Client: The target is the glycine cleavage system H protein from Mandibulata.

Target sequence: MIRIIKVTNRIWGNVNHAQRLSSNVLRFSISAVKDRYYTDKHEWIDVKDNIGTIGISDYAQDALGDVVYAELPAVGTEIKIKEECGALESVKAASELYSPASGKVIEINSQVETKPALINQSCYENGWLFKLELSSLEEIPNLMNEEQYAEFIKHDHS

Starting minibinder: SLRKRVKIALRYIDKHAPNEKLKKKFVDKLEKFIEEQGGYDEKKFDPEKMNAFLAELRAEIKKAQ

Predicted starting complex, target first:
Amino acid sequence: MIRIIKVTNRIWGNVNHAQRLSSNVLRFSISAVKDRYYTDKHEWIDVKDNIGTIGISDYAQDALGDVVYAELPAVGTEIKIKEECGALESVKAASELYSPASGKVIEINSQVETKPALINQSCYENGWLFKLELSSLEEIPNLMNEEQYAEFIKHDHS
Amino acid sequence: SLRKRVKIALRYIDKHAPNEKLKKKFVDKLEKFIEEQGGYDEKKFDPEKMNAFLAELRAEIKKAQ
């Protein structure tokens, strides 16, 4: 009985719907645990409700080397997606920060201002940079997810 | 790069120096340091000397607040 129903659904194109539902359920479960999106400049954003937490990837912090200074945006600043909003300096390099989304800065990580090495030590956890109250959630799906970013950095020549 | 570090330093001065007189003082210090290192010549640029100078400059600006 159950096998016959599944076969019938496959024949009528329900296979595509069932595949999409099964794929969505798997990706939702994985995404709910690792809910970060990435720019091609190696910033990440983790969105919970309408609040985005922003940092730089492990790839970026490794390439930059030991961070000695972080310029973070001021609380209350309105930022647009892809806008330069800060900078990181290491001994060997300096890099601009570009916002992965549009919104208003509601919090900065004061521990990073005092100890920039947190970015190297804990880029996804304690080394977050700032938080945005997002103005356009529609921007987030246009960024790279974890899988797309992992593929992107295999071919990154910067 | 030298130009990126100068841009970042100028923004720090603008944000944290307490008044226009002190902003000018710190900009003049930065310009003098760049001139002493050979100007905007990337071949003469020493990142370690620049990093040390910028750390001292930022500390001095914070004390002036």

Consultant: Every structure and outcome here comes from computed predictions, not from measurement.

Client: What does changing the binder's arginine 5 to glutamate, in helix 1, do?

Consultant: Predicted affinity falls sharply. Arg5 hydrogen-bonds to the backbone of the target's Ser90 and Val91, whereas the glutamate variant cannot be placed reliably. Glutamate cannot donate those bonds, and the target's nearby Glu89 may repel it.

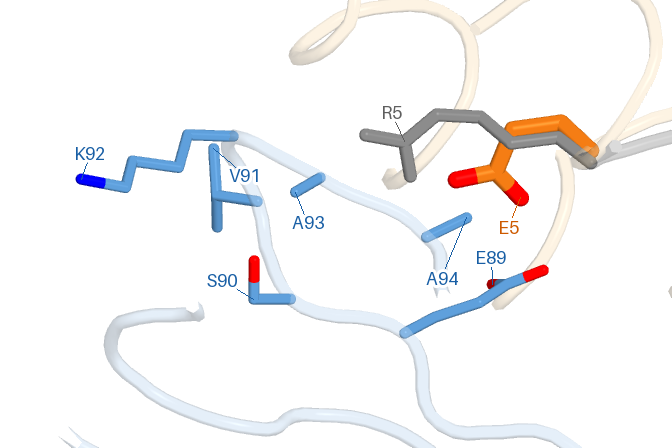
Arginine 5 to glutamate, overlaid on the earlier pose, with the old side chain gray, the new one orange and target residues Glu89 to Ala94 blue. These views use one predicted model apiece and draw its polar contacts as dashes; the text counts only contacts that most of the models share.

Client: And leucine 54 to glutamate, in helix 3?

Consultant: That ranks far below the starting design. Leu54 only grazes the target's Glu89, yet with glutamate there, no dependable binding arrangement emerges. Setting one negative charge beside another is the likely cost.

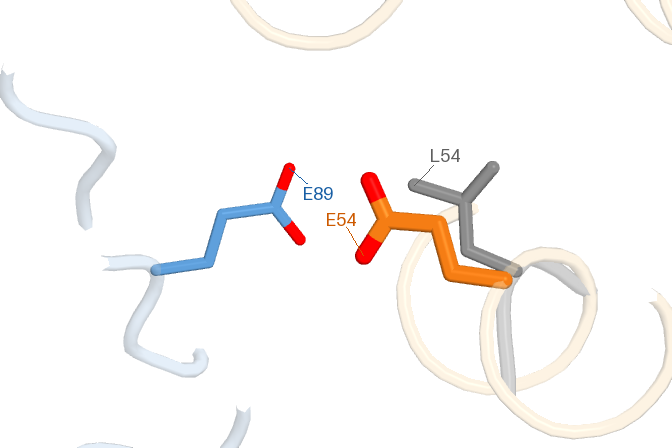
Leucine 54 to glutamate, overlaid on the earlier pose, beside target Glu89.

Client: What about lysine 4 to isoleucine, in helix 1?

Consultant: It ranks higher and becomes the best design so far. Lys4 rests against the target's Ala94 and Glu96, forming a salt bridge with the latter. Isoleucine gives up the bridge but lies along Ala94, Ser95 and Glu96, so a branched, nonpolar shape seems to suit this strand. The binder's Arg5 also gains a salt bridge to target Glu89 and a hydrogen bond to the Ala93 backbone, while its Ile8 loses contact with Glu89.

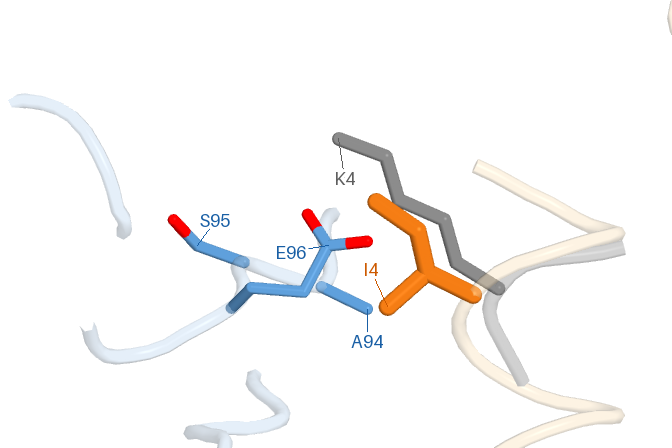
Lysine 4 to isoleucine, with target Ala94, Ser95 and Glu96.

Client: With Ile4 kept, how does glutamate 56 to lysine, in helix 3, fare?

Consultant: It is predicted to be harmless but no real gain, so Glu56 stays. Neither side chain keeps in contact with the target, which probably explains why reversing the charge matters little. Target Glu89 trades its contacts with the binder's Arg5 for one with Ile8.

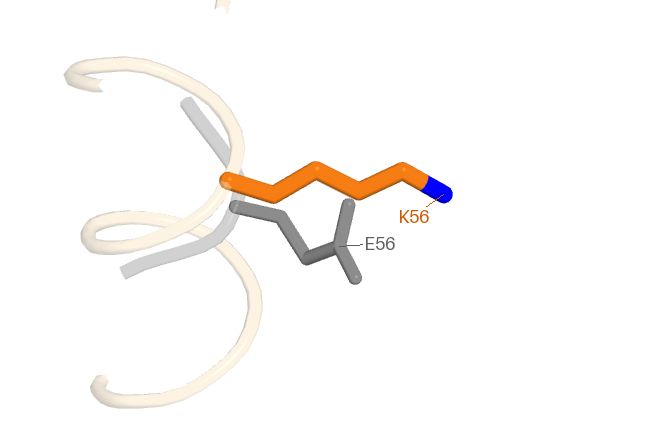
Glutamate 56 to lysine, with no target residue near enough to draw.

Client: Suppose the next step takes isoleucine 4 to alanine.

Consultant: The design ranks much lower. Ile4 covers the target's Ala94 to Glu96, and with alanine the binder's placement becomes uncertain. A lone methyl group is probably too short to cover that stretch.

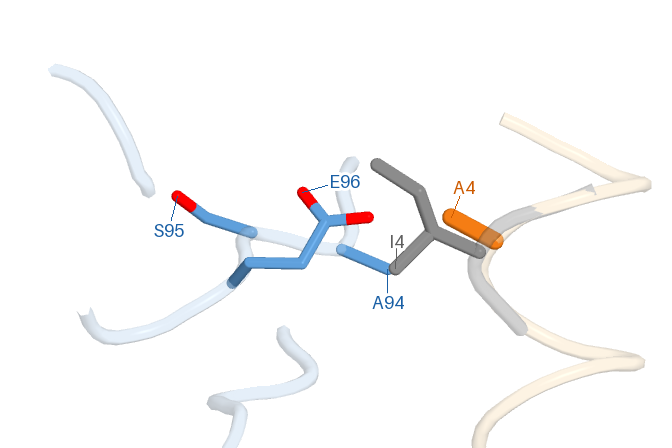
Isoleucine 4 to alanine, alongside target Ala94, Ser95 and Glu96.

Client: How about isoleucine 8 to tyrosine, a turn along helix 1?

Consultant: This is predicted to be very harmful. Ile8 nestles against the target's Tyr69 and Ala87, but the variant finds no convincing fit. The space may suit a compact hydrophobic group and lack room for a long ring with a polar tip.

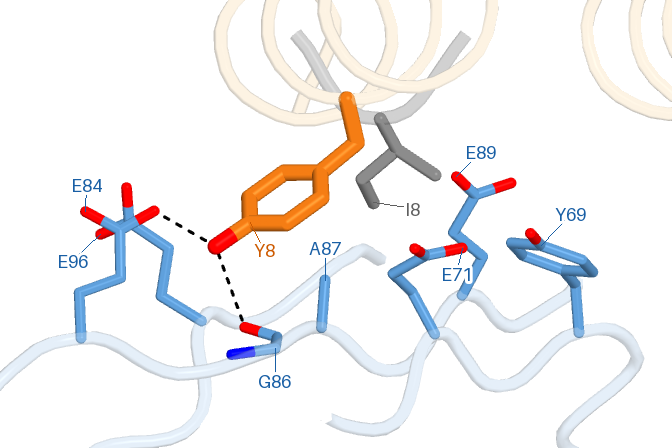
Isoleucine 8 to tyrosine, among target residues including Tyr69, Ala87 and Glu89.

Client: What happens on changing arginine 5 to alanine?

Consultant: Predicted affinity falls steeply. Arg5 now lies against the target's Glu89 and Ala93, pairs with the charge of Glu89, and bonds to the backbone of Ser90, Val91 and Ala93. Alanine can make none of those polar links, and no reliable complex is predicted. Since it adds no charge, losing arginine appears damaging in itself.

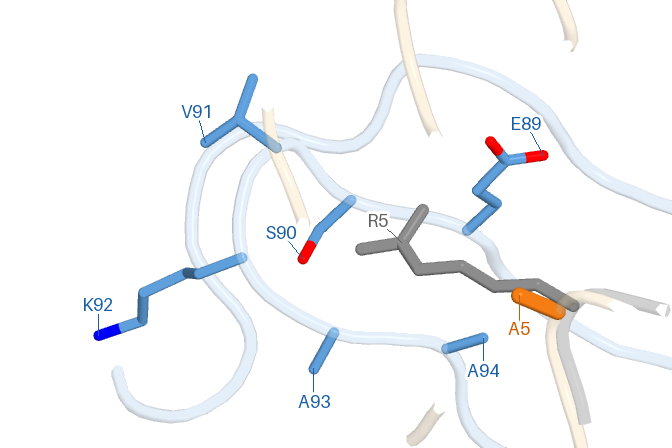
Arginine 5 to alanine, facing target Glu89 to Ala94.

Client: And arginine 5 to histidine?

Consultant: It ranks lower, so Arg5 stays. Histidine touches the target's Glu89, Ala93 and Ala94 but lacks arginine's salt bridge and backbone bonds, probably because it is shorter and mostly uncharged. New contacts elsewhere do not make up the difference: the binder's Ile8, Pro47 and Asn51 reach the target's Glu89, Lys92 and Ser90 backbone, respectively.

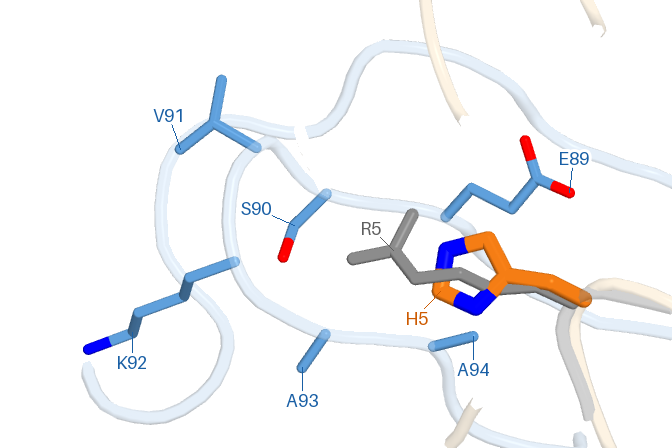
Arginine 5 to histidine, with target Glu89 to Ala94.

Client: In helix 3, what comes of asparagine 51 to serine?

Consultant: Predicted affinity rises, making this the best design so far. Asn51 only brushes the target's Val68 and Val91, while serine settles against Val91. The binder's Glu48 now meets that valine too, although Arg5 loses its bond to the target's Ala93 backbone. The smaller side chain may let helix 3 sit more snugly on this loop.

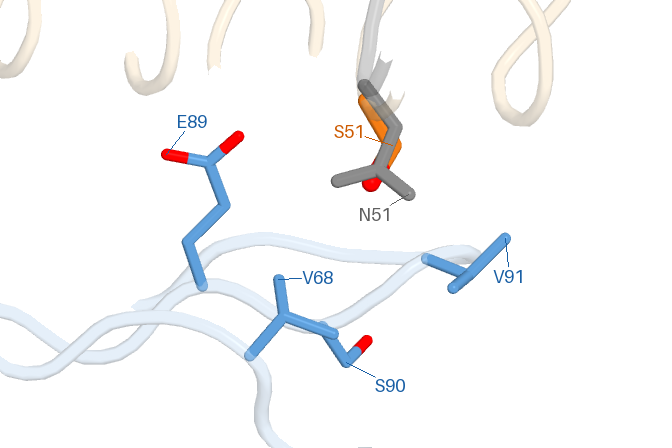
Asparagine 51 to serine, near target Val68, Glu89, Ser90 and Val91.

Client: From the design carrying Ile4 and Ser51, what about serine 51 to tryptophan?

Consultant: That ranks far lower. Where serine touches only the target's Val91, tryptophan also reaches Val68, Tyr69 and Glu89. The binder's Arg11 gains packing against target Glu71, but its Glu48 comes off Val91. The added contacts do not explain the drop, though the bulky ring may disturb how the helix sits.

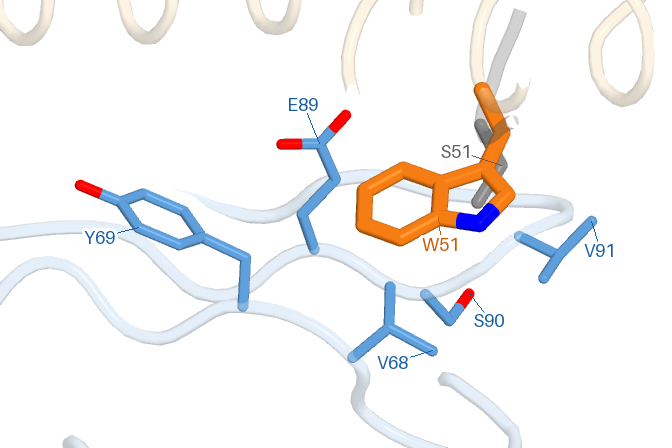
Serine 51 to tryptophan, with target Val68, Tyr69 and Glu89 to Val91.

Client: How does isoleucine 4 to alanine fare with Ser51 present?

Consultant: It is predicted to be harmful here too, though less severely. Ile4 sits against the target's Ala94 and Glu96, which alanine hardly reaches. This time the binder keeps a defined position, perhaps steadied by the helix 3 contacts with target Val91.

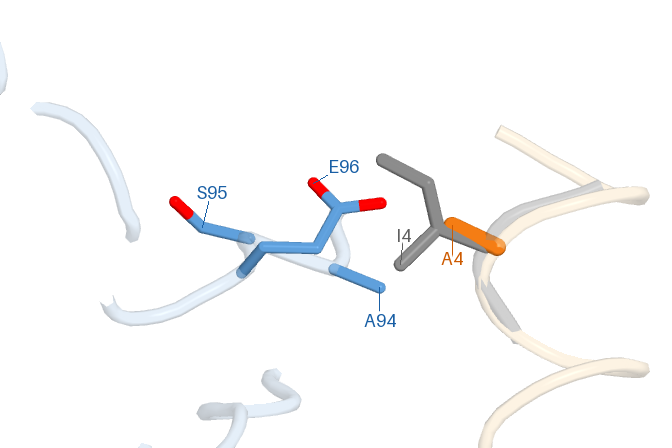
Isoleucine 4 to alanine, next to target Ala94, Ser95 and Glu96.

Client: What does proline 47 to isoleucine, in helix 3, do?

Consultant: Predicted affinity hardly moves, and Pro47 is retained. Either residue leans on the target's Lys92, suggesting that both nonpolar shapes serve. The binder's Glu48 loses touch with target Val91 at no evident cost.

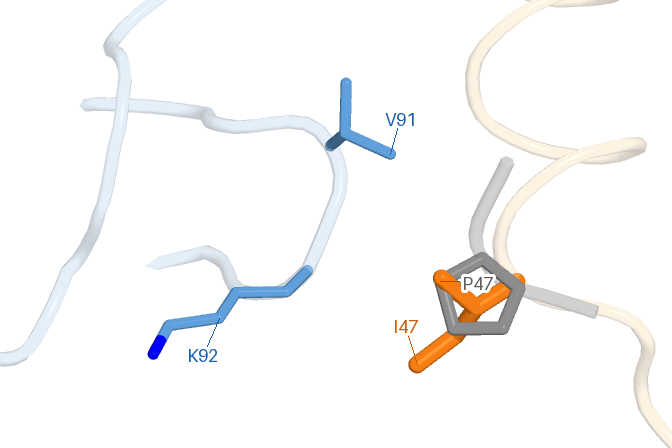
Proline 47 to isoleucine, beside target Val91 and Lys92.

Client: And leucine 54 to arginine?

Consultant: It ranks about level, so leucine stays. Arginine turns a glancing contact with the target's Glu89 into packing and a salt bridge. The binder's Arg5 regains its bond to the target's Ala93 backbone, and its Arg11 packs against Glu71. Glu89 already pairs with the binder's Arg5 and Arg58, so another positive charge may add little, even though a negative one was poorly tolerated.

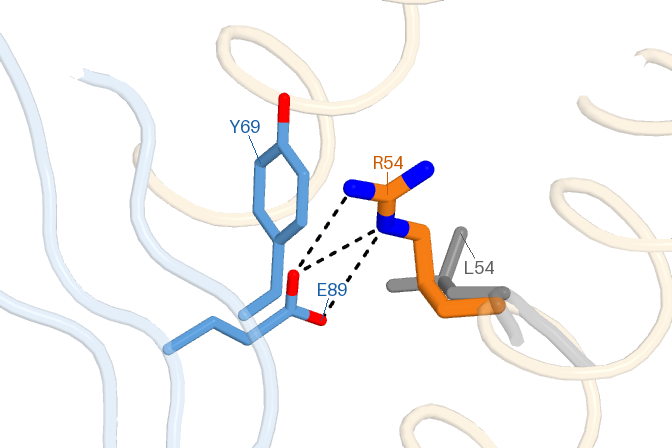
Leucine 54 to arginine, with target Tyr69 and Glu89.

Client: Further along helix 3, what about arginine 58 to valine?

Consultant: There is a large fall in predicted affinity. Arg58 lies against the target's Tyr69 and forms a salt bridge with Glu89, while the valine variant has no trustworthy placement. Valine lacks the charge and probably the reach for this double role.

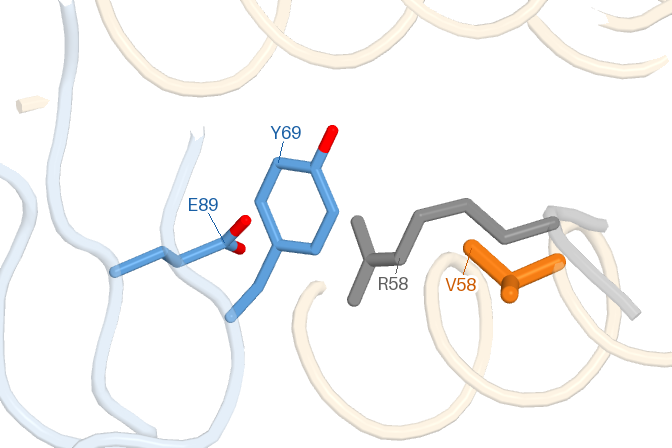
Arginine 58 to valine, near target Tyr69 and Glu89.

Client: Back in helix 1, how does tyrosine 12 to phenylalanine compare?

Consultant: The substitution is predicted to be harmless, with no clear benefit, and is not carried forward. Both rings rest on the target's Tyr69, so the binder's hydroxyl seems dispensable.

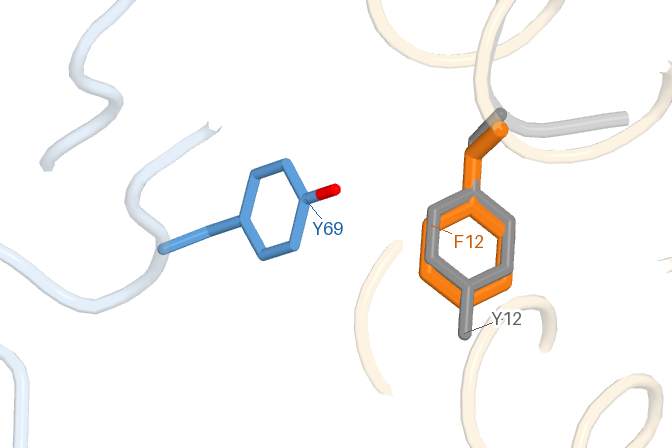
Tyrosine 12 to phenylalanine, beside target Tyr69.

Client: What follows from arginine 58 to alanine?

Consultant: It ranks far below the best design so far. Without arginine's hold on the target's Tyr69 and Glu89, the complex is again poorly defined. Alanine favors helices, unlike valine, so the shared problem is probably the missing arginine contacts.

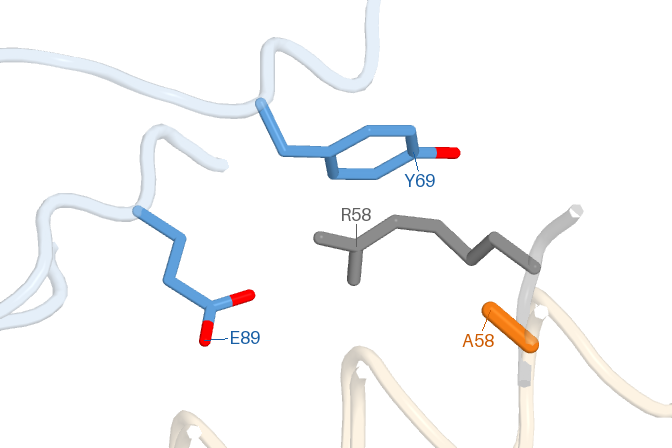
Arginine 58 to alanine, with target Tyr69 and Glu89.

Client: And glutamate 48 to tyrosine, in helix 3?

Consultant: The ranking is essentially unchanged, and Glu48 stays. Both side chains lie against the target's Val91, which suggests that this contact uses their carbon atoms and does not need a charge.

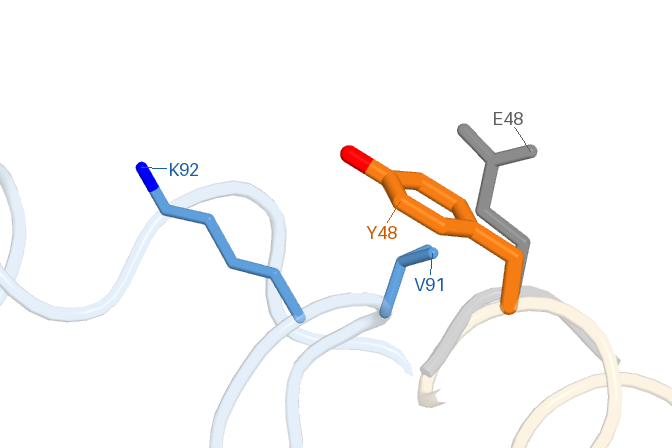
Glutamate 48 to tyrosine, near target Val91 and Lys92.

Client: What about lysine 7 to tyrosine, in helix 1?

Consultant: This step is predicted to be strongly harmful. Lys7 forms salt bridges with the target's Glu84 and Glu96 and rests against the latter, whereas tyrosine makes no lasting contact. The binder's Arg11 gains packing on target Glu71, but that apparently cannot replace a positive charge between the two acids.

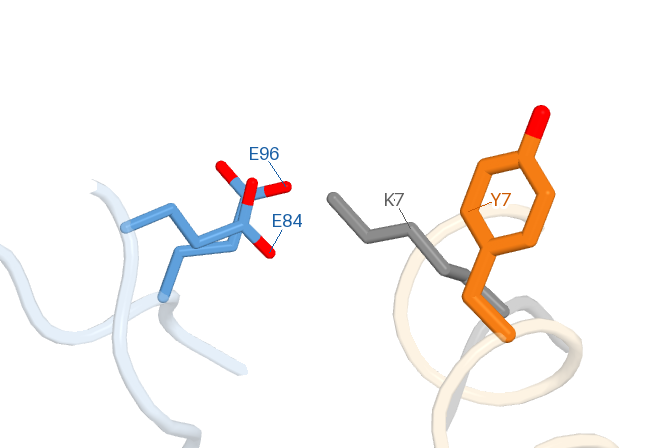
Lysine 7 to tyrosine, with target Glu84 and Glu96.

Client: Which design is best overall?

Consultant: The one combining lysine 4 to isoleucine with asparagine 51 to serine. It ranks far higher than the start, and its interface is predicted with confidence.

Final sequence: SLRIRVKIALRYIDKHAPNEKLKKKFVDKLEKFIEEQGGYDEKKFDPEKMSAFLAELRAEIKKAQ

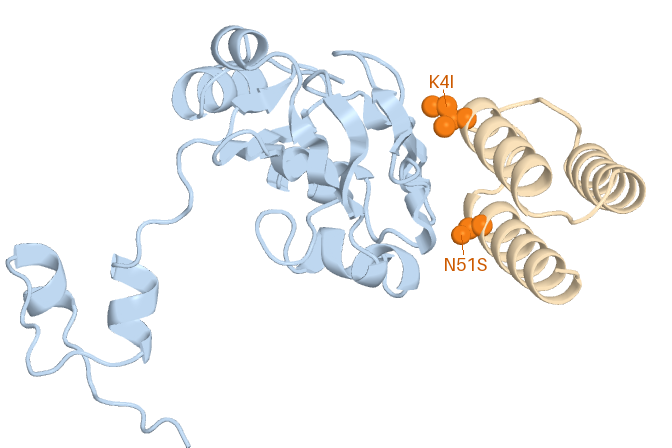
The whole final complex, with the target pale blue, the binder pale orange and the side chains that differ from the start as orange spheres.

Client: So what does this target want from a binder?

Consultant: The predictions favor long, positive side chains facing its glutamates. On the binder, that means Arg5 for target Glu89 and the Ser90 and Val91 backbone, Lys7 for Glu84 and Glu96, and Arg58 for Glu89 and the Tyr69 ring. The binder's Arg11 also bridges target Glu71 and Glu84, though no substitution tests it.

Around those charges, they favor closely fitted packing: isoleucine at binder position 4 against target Ala94 and Glu96, isoleucine at 8 against Tyr69 and Ala87, and a small serine at 51 against Val91. Either tyrosine or phenylalanine serves at 12, and positions 47, 48 and 56 tolerate the alternatives tried, as 54 does arginine.

They disfavor giving up the basic residues at 5, 7 or 58, placing an acid at 5 or 54 near target Glu89, shrinking position 4 to alanine, and putting a bulky ring at 8 or 51.